Our target is a T9SS type A sorting domain-containing protein from a Flavobacteriales bacterium, and the sequence may be only one domain of it.

Target sequence: MDVEICTGVTENLSLRGIEVYPNPNQGQFTVSLYLLADTRVQLTLFDALGKQVYTENAMATNGNWRHAMELEGLAKGLYTLNIDLEGRRFARRLVVQ

Against it we set a minibinder of 79 residues.

Starting binder sequence: SPSLEALAAFVAGFELDKQNLRRELRENPSLEVIERARRNFEGIWSYLQGVPFEPEDRARLEAMHREMEAFLEELRAAQ

Folding the sequences together gives this model.
Amino acid sequence: MDVEICTGVTENLSLRGIEVYPNPNQGQFTVSLYLLADTRVQLTLFDALGKQVYTENAMATNGNWRHAMELEGLAKGLYTLNIDLEGRRFARRLVVQ
Amino acid sequence: SPSLEALAAFVAGFELDKQNLRRELRENPSLEVIERARRNFEGIWSYLQGVPFEPEDRARLEAMHREMEAFLEELRAAQ
Repeated sequence: MDVEICTGVTENLSLRGIEVYPNPNQGQFTVSLYLLADTRVQLTLFDALGKQVYTENAMATNGNWRHAMELEGLAKGLYTLNIDLEGRRFARRLVVQ
Repeated sequence: SPSLEALAAFVAGFELDKQNLRRELRENPSLEVIERARRNFEGIWSYLQGVPFEPEDRARLEAMHREMEAFLEELRAAQ
């Protein structure tokens, strides 16, 4: 019986980069993902106190996926954007001014 | 107060930022990953320089800034 291809190898090959810009921003920013395969994404934004203030699900297509965010009513300050790629969790810190 | 909130948020995430970058590099070993992280951190730092911190807190933040820069250079050199 052949050894099955490890699922971790597939997950490692699907993401090549994460960029969120501009930073600082005024509630309008872009999430740019560099992907080798179509990937389900959950974006969750937390304020400085750890309260979830926004969440969104999307299908990110392979290549350079750029997703514009236009959020209203965000208080100025430091935020954490969680980026969940089918269970693989990443984060970026953002400043809203 | 806005300065206390900014300090707490930055300090709380500082080690997590480094751990997240190490994890991202394990999945995609690339100088580009490091450069993107540096740009994001500089945006955070620019914001913090505009906050009226008490002298002791500012000194702590300046030390953490130097620590992050050294960390980023260590990662770059290891690639």

Let's look at how this binder sits. Its first two helices, and the loop between them, lie over target strands rich in arginine. On helix 1, binder Asp17 forms a salt bridge with target Arg93, and Glu24 forms one with target Arg92. On helix 2, the charges are reversed: binder Arg36 and Arg39 both pair with target Glu19. Between these charged patches, binder Ile44 packs against target Leu78 and Arg93, while Tyr47 covers Gly77 and Val95. The loop residue Asn28 bonds through its side chain to the backbone of target Arg16.

Everything I describe, poses and outcomes alike, is modelled by computer and judged at the predicted interface; nothing here is measured. In each round, a swap is tried on the incumbent, the best design so far, and is kept only if it ranks higher.

## Round 1: p.Ile44Phe

This swap puts a phenylalanine at position 44 on helix 2, and computed binding goes down sharply. In the incumbent, Ile44 packs on target Leu78 and Arg93. With Phe44, the model no longer settles on a trustworthy placement. Both side chains are hydrophobic, so the likely problem is size: the ring is bulkier than this spot seems to allow. Ile44 stays.

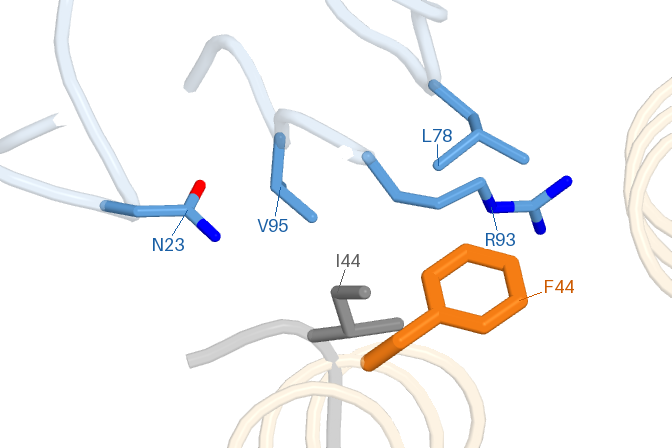
p.Ile44Phe on the binder, near target Asn23, Leu78, Arg93 and Val95; the old side chain is gray, the new one orange and the target's residues blue. Throughout, dashed lines are the polar contacts of just the one model drawn; a bond that most other predictions lack is treated as absent in the text.

## Round 2: p.Asn40Tyr

Tyrosine replaces asparagine one helical turn earlier, and the variant is far less likely to bind, by the model. Asn40 does two jobs in the incumbent: its backbone hydrogen-bonds to target Asn23, and its side chain hydrogen-bonds to the backbone of target Arg93. The tyrosine variant gives no dependable pose, so neither contact can be counted on. A small, polar amide probably suits this position better than a large ring. The incumbent is unchanged.

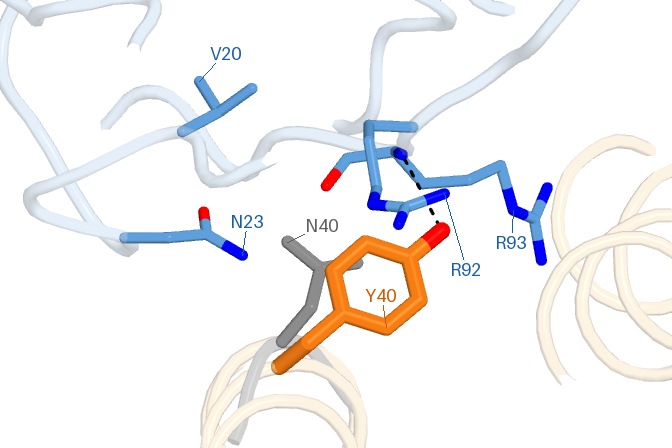
p.Asn40Tyr on the binder, with target Val20, Asn23, Arg92 and Arg93.

## Round 3: p.Tyr47Phe

Now we take only the hydroxyl off Tyr47, further along helix 2. By the score, the two designs are about level. Tyr47 packs on target Gly77 and Val95, and Phe47 packs on the same pair. The shared aromatic ring seems to be what matters, with the hydroxyl adding little. A tie doesn't displace the incumbent, so Tyr47 remains.

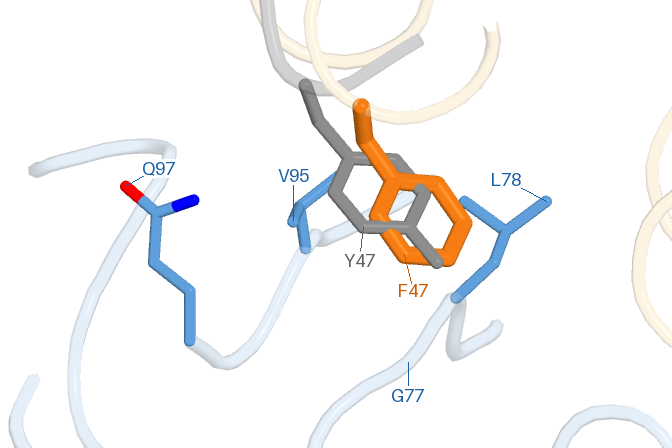
p.Tyr47Phe on the binder, beside target Gly77, Leu78, Val95 and Gln97.

## Round 4: p.Tyr47Ile

Same position, but this time the ring goes altogether. The swap is predicted to destabilize the complex, and by a large margin. Isoleucine is hydrophobic too, yet the model loses its confident pose, and the packing on target Gly77 and Val95 is no longer assured. Set beside the phenylalanine result, this suggests that position 47 wants an aromatic side chain, not just a greasy one. Tyr47 holds its place.

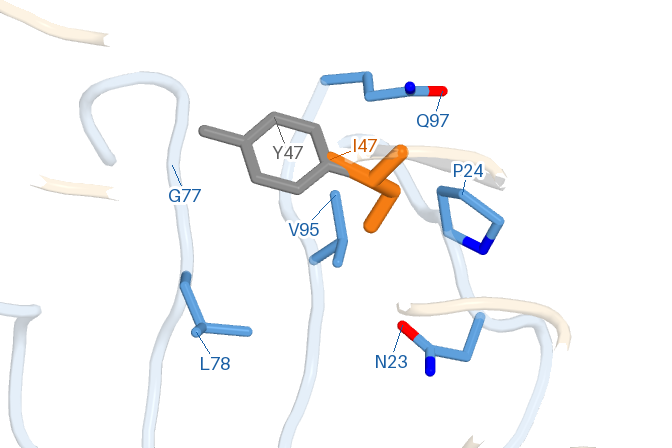
p.Tyr47Ile on the binder, laid onto the earlier design's pose, with target Asn23, Pro24, Gly77, Leu78, Val95 and Gln97.

## Round 5: p.Gly13Asp

Over to helix 1, where aspartate replaces glycine at position 13. The variant is plainly inferior by the score. Gly13 makes only slight contact with target Arg93, so a negative charge here might look attractive. Instead, the predicted pose becomes unreliable. Perhaps there is little room for any side chain at this point, but the contacts alone can't settle it. Gly13 stays in the incumbent.

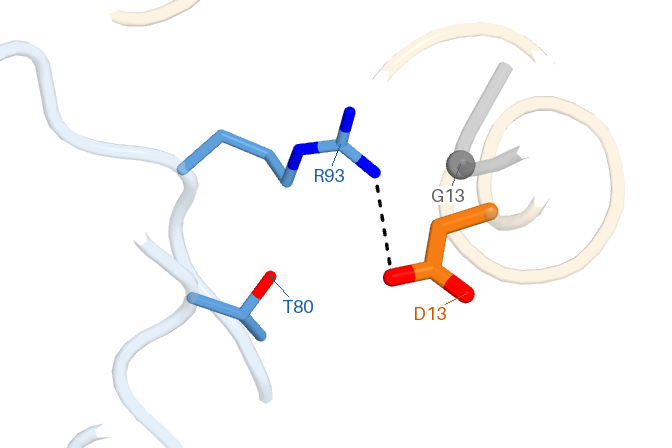
p.Gly13Asp on the binder, facing target Thr80 and Arg93.

## Round 6: p.Asn20Glu

Still on helix 1, a neutral asparagine becomes a negatively charged glutamate. Computed binding goes up, clearly though not hugely. Asn20 does little more than graze target Ala91; Glu20 packs on target Phe90. Arg89 and Arg92 are also nearby on the target, so the new negative charge probably suits its surroundings, although no salt bridge is seen. This swap is carried forward, and the incumbent now has Glu20.

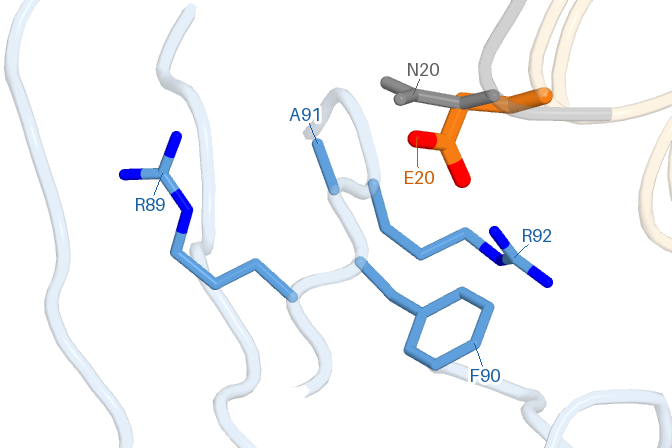
p.Asn20Glu on the binder, with target Arg89, Phe90, Ala91 and Arg92.

## Round 7: p.Ala6Leu

Near the start of helix 1, alanine grows into leucine. The new design is much more likely to bind, by the model. Yet the contacts change very little: Ala6 has no steady partner on the target, and Leu6 only brushes target Leu78. Extra hydrophobic surface near another leucine is a reasonable guess at the cause, but so slight a touch doesn't account for so large a gain. Leu6 joins Glu20 in the incumbent.

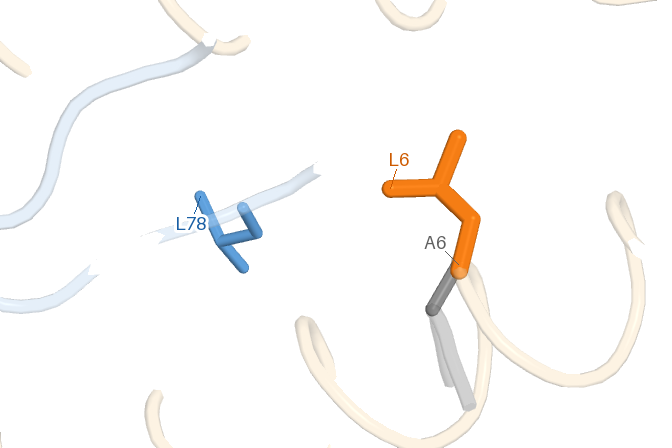
p.Ala6Leu on the binder, near target Leu78.

## Round 8: p.Ala9Val

One turn further along helix 1, another alanine gets larger. This time the swap is predicted to destabilize the complex strongly. Val9 keeps both of Ala9's contacts, the packing on target Ala48 and the hydrogen bond from the binder's backbone to target Arg93. What disappears is elsewhere: Glu20 no longer packs on target Phe90. The added bulk may be poorly tolerated at position 9, but these contacts don't fully explain so big a drop. Ala9 stays.

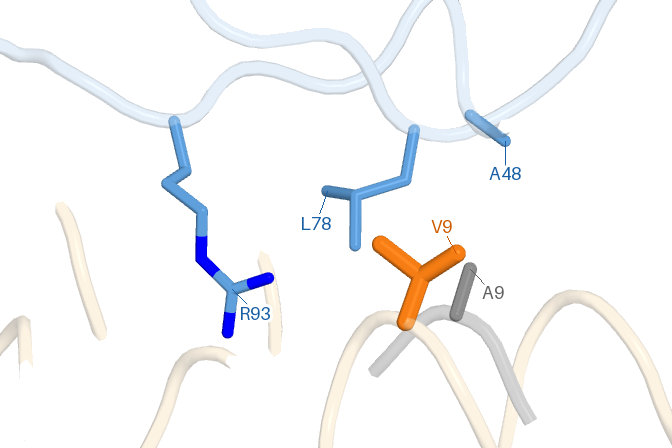
p.Ala9Val on the binder, with target Ala48, Leu78 and Arg93.

## Round 9: p.Asp17Trp

Here we replace the acid that pairs with target Arg93. The tryptophan variant is far inferior by the score. Asp17 both packs on Arg93 and forms a salt bridge with it; Trp17 comes without a believable pose. The swap removes a negative charge and adds a great deal of bulk, and one variant can't tell us which change hurts more. The incumbent keeps Asp17.

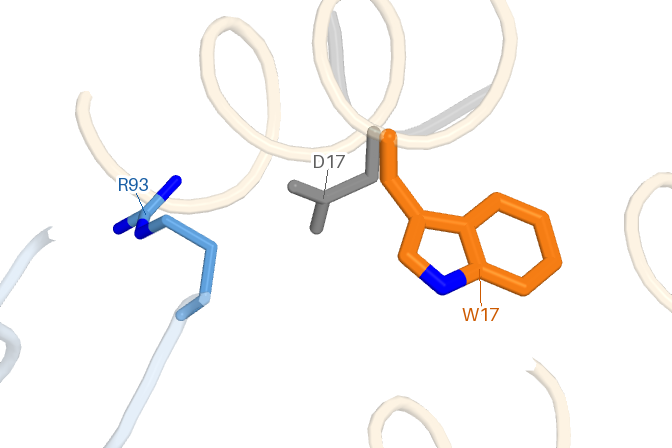
p.Asp17Trp on the binder, facing target Arg93.

## Round 10: p.Asp17Ser

So let's try a small replacement at the same position. Computed binding again falls steeply. Serine is polar and compact, but it has no charge to offer target Arg93, and once more the model can't place the complex with confidence. Since bulk can't be blamed here, the missing negative charge becomes the likelier culprit. Asp17 remains.

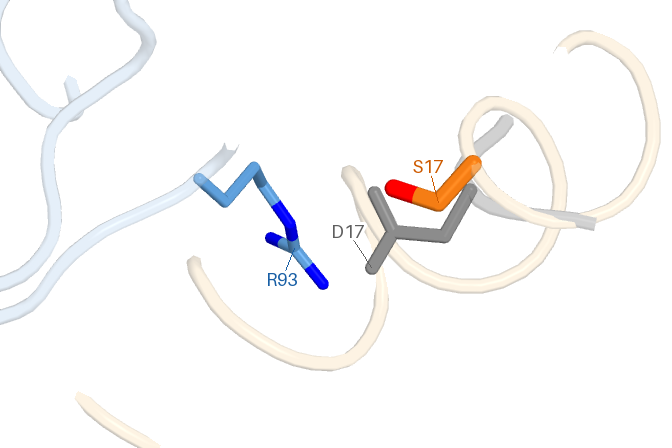
p.Asp17Ser on the binder, laid onto the earlier design's pose, with target Arg93.

## Round 11: p.Val33Asn

At position 33, near the start of helix 2, valine gives way to asparagine. The swap is predicted to stabilize the complex, by a plain margin. Val33 has no steady contact with the target, whereas the side chain of Asn33 hydrogen-bonds to the backbone of target Arg16. There is a small cost, as binder Arg23 stops packing on target Phe90. A polar side chain that can reach exposed backbone seems the better fit here. The incumbent now carries Leu6, Glu20 and Asn33.

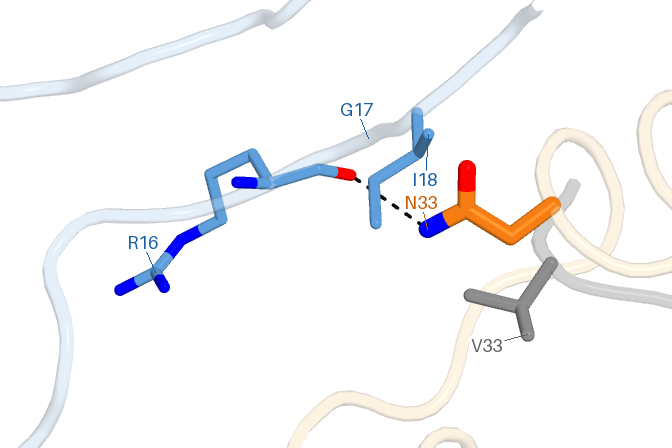
p.Val33Asn on the binder, with target Arg16, Gly17 and Ile18.

## Round 12: p.Phe10Tyr

We go back to helix 1 and add a hydroxyl to Phe10. The model sees no real difference in binding. That agrees with the main contact, a hydrogen bond from the backbone of residue 10 to target Arg93, which both versions make. Arg23 loses its side-chain bond to the backbone of target Arg89, with no visible penalty. Phe10 is retained.

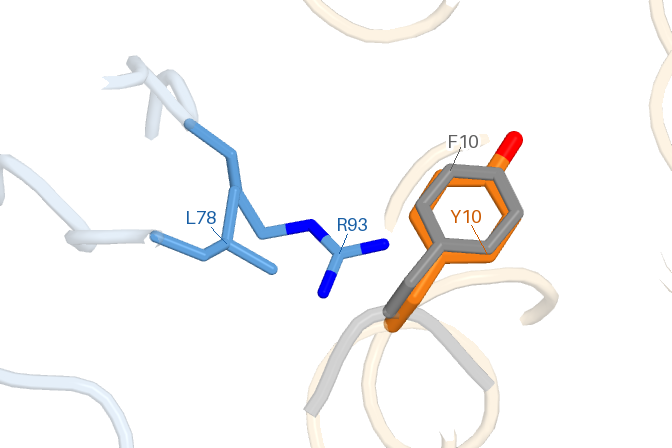
p.Phe10Tyr on the binder, near target Leu78 and Arg93.

## Round 13: p.Asp17Glu

Position 17 again, now with the charge kept and the side chain lengthened. By the score, it's a draw. Glu17 touches target Arg93 only lightly, without the salt bridge, and the backbone bond from Phe10 to Arg93 is lost as well. Even so, the ranking holds, so a negative charge near Arg93 may matter more than a perfect pairing. The incumbent stays with Asp17.

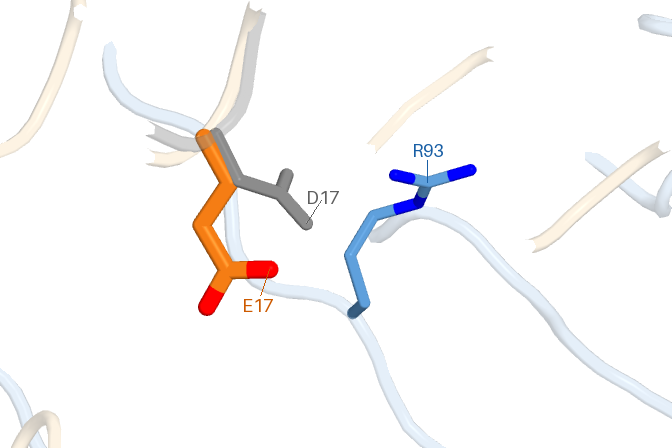
p.Asp17Glu on the binder, facing target Arg93.

## Round 14: p.Asn28Tyr

In the loop between the helices, tyrosine takes the place of asparagine. This variant is less likely to bind, by the model, and the drop is clear. Asn28 packs on target Arg16 and uses its side chain to hydrogen-bond to that residue's backbone. Tyr28 packs on target Leu15 and Phe90 instead. The new aromatic contact apparently doesn't repay the lost polar one. Asn28 stays.

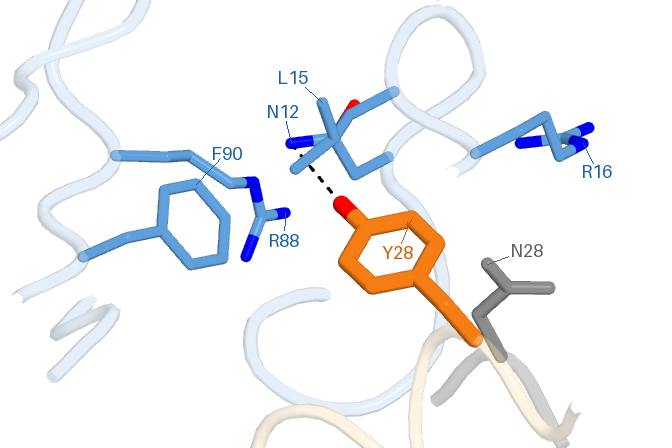
p.Asn28Tyr on the binder, with target Asn12, Leu15, Arg16, Arg88 and Phe90.

## Round 15: p.Gly43Ile

On helix 2, glycine becomes isoleucine. The result is a steep fall in computed binding, even though Ile43 gains packing on target Asn23 and Pro24, which Gly43 only skims. The losses lie elsewhere: the bonds from Phe10 to Arg93 and from Asn33 to Arg16 vanish, Arg36 stops packing on target Glu19, and it now sits near the like-charged Arg92. The added bulk probably shifts the binder out of register. Gly43 remains.

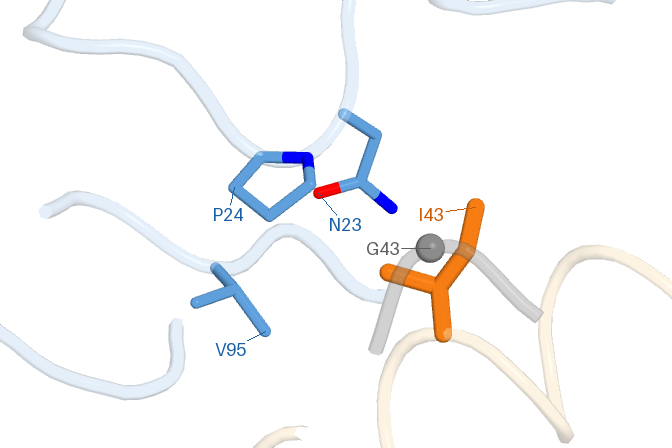
p.Gly43Ile on the binder, beside target Asn23, Pro24 and Val95.

## Round 16: p.Glu20Asp

Finally, we shorten the glutamate introduced earlier, keeping its charge. Predicted binding is essentially unchanged. In the current incumbent, Glu20 only grazes target Arg89, and Asp20 only grazes Ala91. Binder Arg23 also moves away from the like-charged target Arg88, without measurable benefit in the ranking. Either acid seems acceptable here, and Glu20 stays.

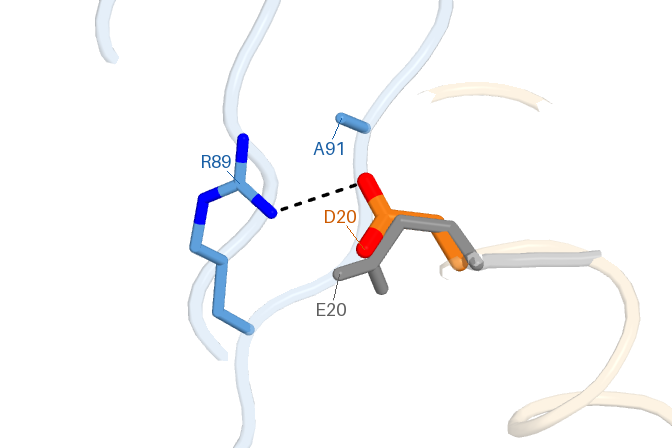
p.Glu20Asp on the binder, near target Arg89 and Ala91.

## Where we end up

The overall best is the starting design with p.Ala6Leu + p.Asn20Glu + p.Val33Asn, and it ranks far above the start, by the model.

Final binder sequence: SPSLELLAAFVAGFELDKQELRRELRENPSLENIERARRNFEGIWSYLQGVPFEPEDRARLEAMHREMEAFLEELRAAQ

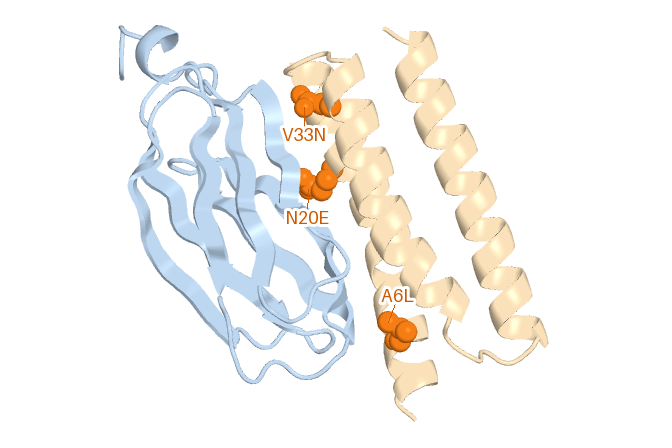
The whole final complex, with the target in pale blue, the binder in pale orange and the side chains that differ from the start as orange spheres.

So what does this target want from a binder, as far as the predictions go?

First, acids on helix 1, facing the target's arginines. Position 17 favors a negative charge near Arg93: aspartate and glutamate tie, while serine and tryptophan fall far behind. Position 20 accepts either acid, and glutamate beats asparagine. Glu24 pairs with Arg92, though no round tests it.

Second, small polar side chains that reach the target's backbone. Asn28 and Asn33 do this at Arg16, and Asn40 does it at Arg93. Tyrosine is disfavored at 28 and 40.

Third, well-sized hydrophobic groups. Position 44 favors isoleucine over phenylalanine, and 47 favors an aromatic ring. Leucine at 6 helps markedly, for reasons the contacts leave open.

Finally, avoid bulk where the helices run close to the target. Alanine at 9 and glycine at 43 outrank larger hydrophobic residues, and glycine at 13 outranks aspartate. Gaining a contact isn't enough if the rest of the interface has to move to make it.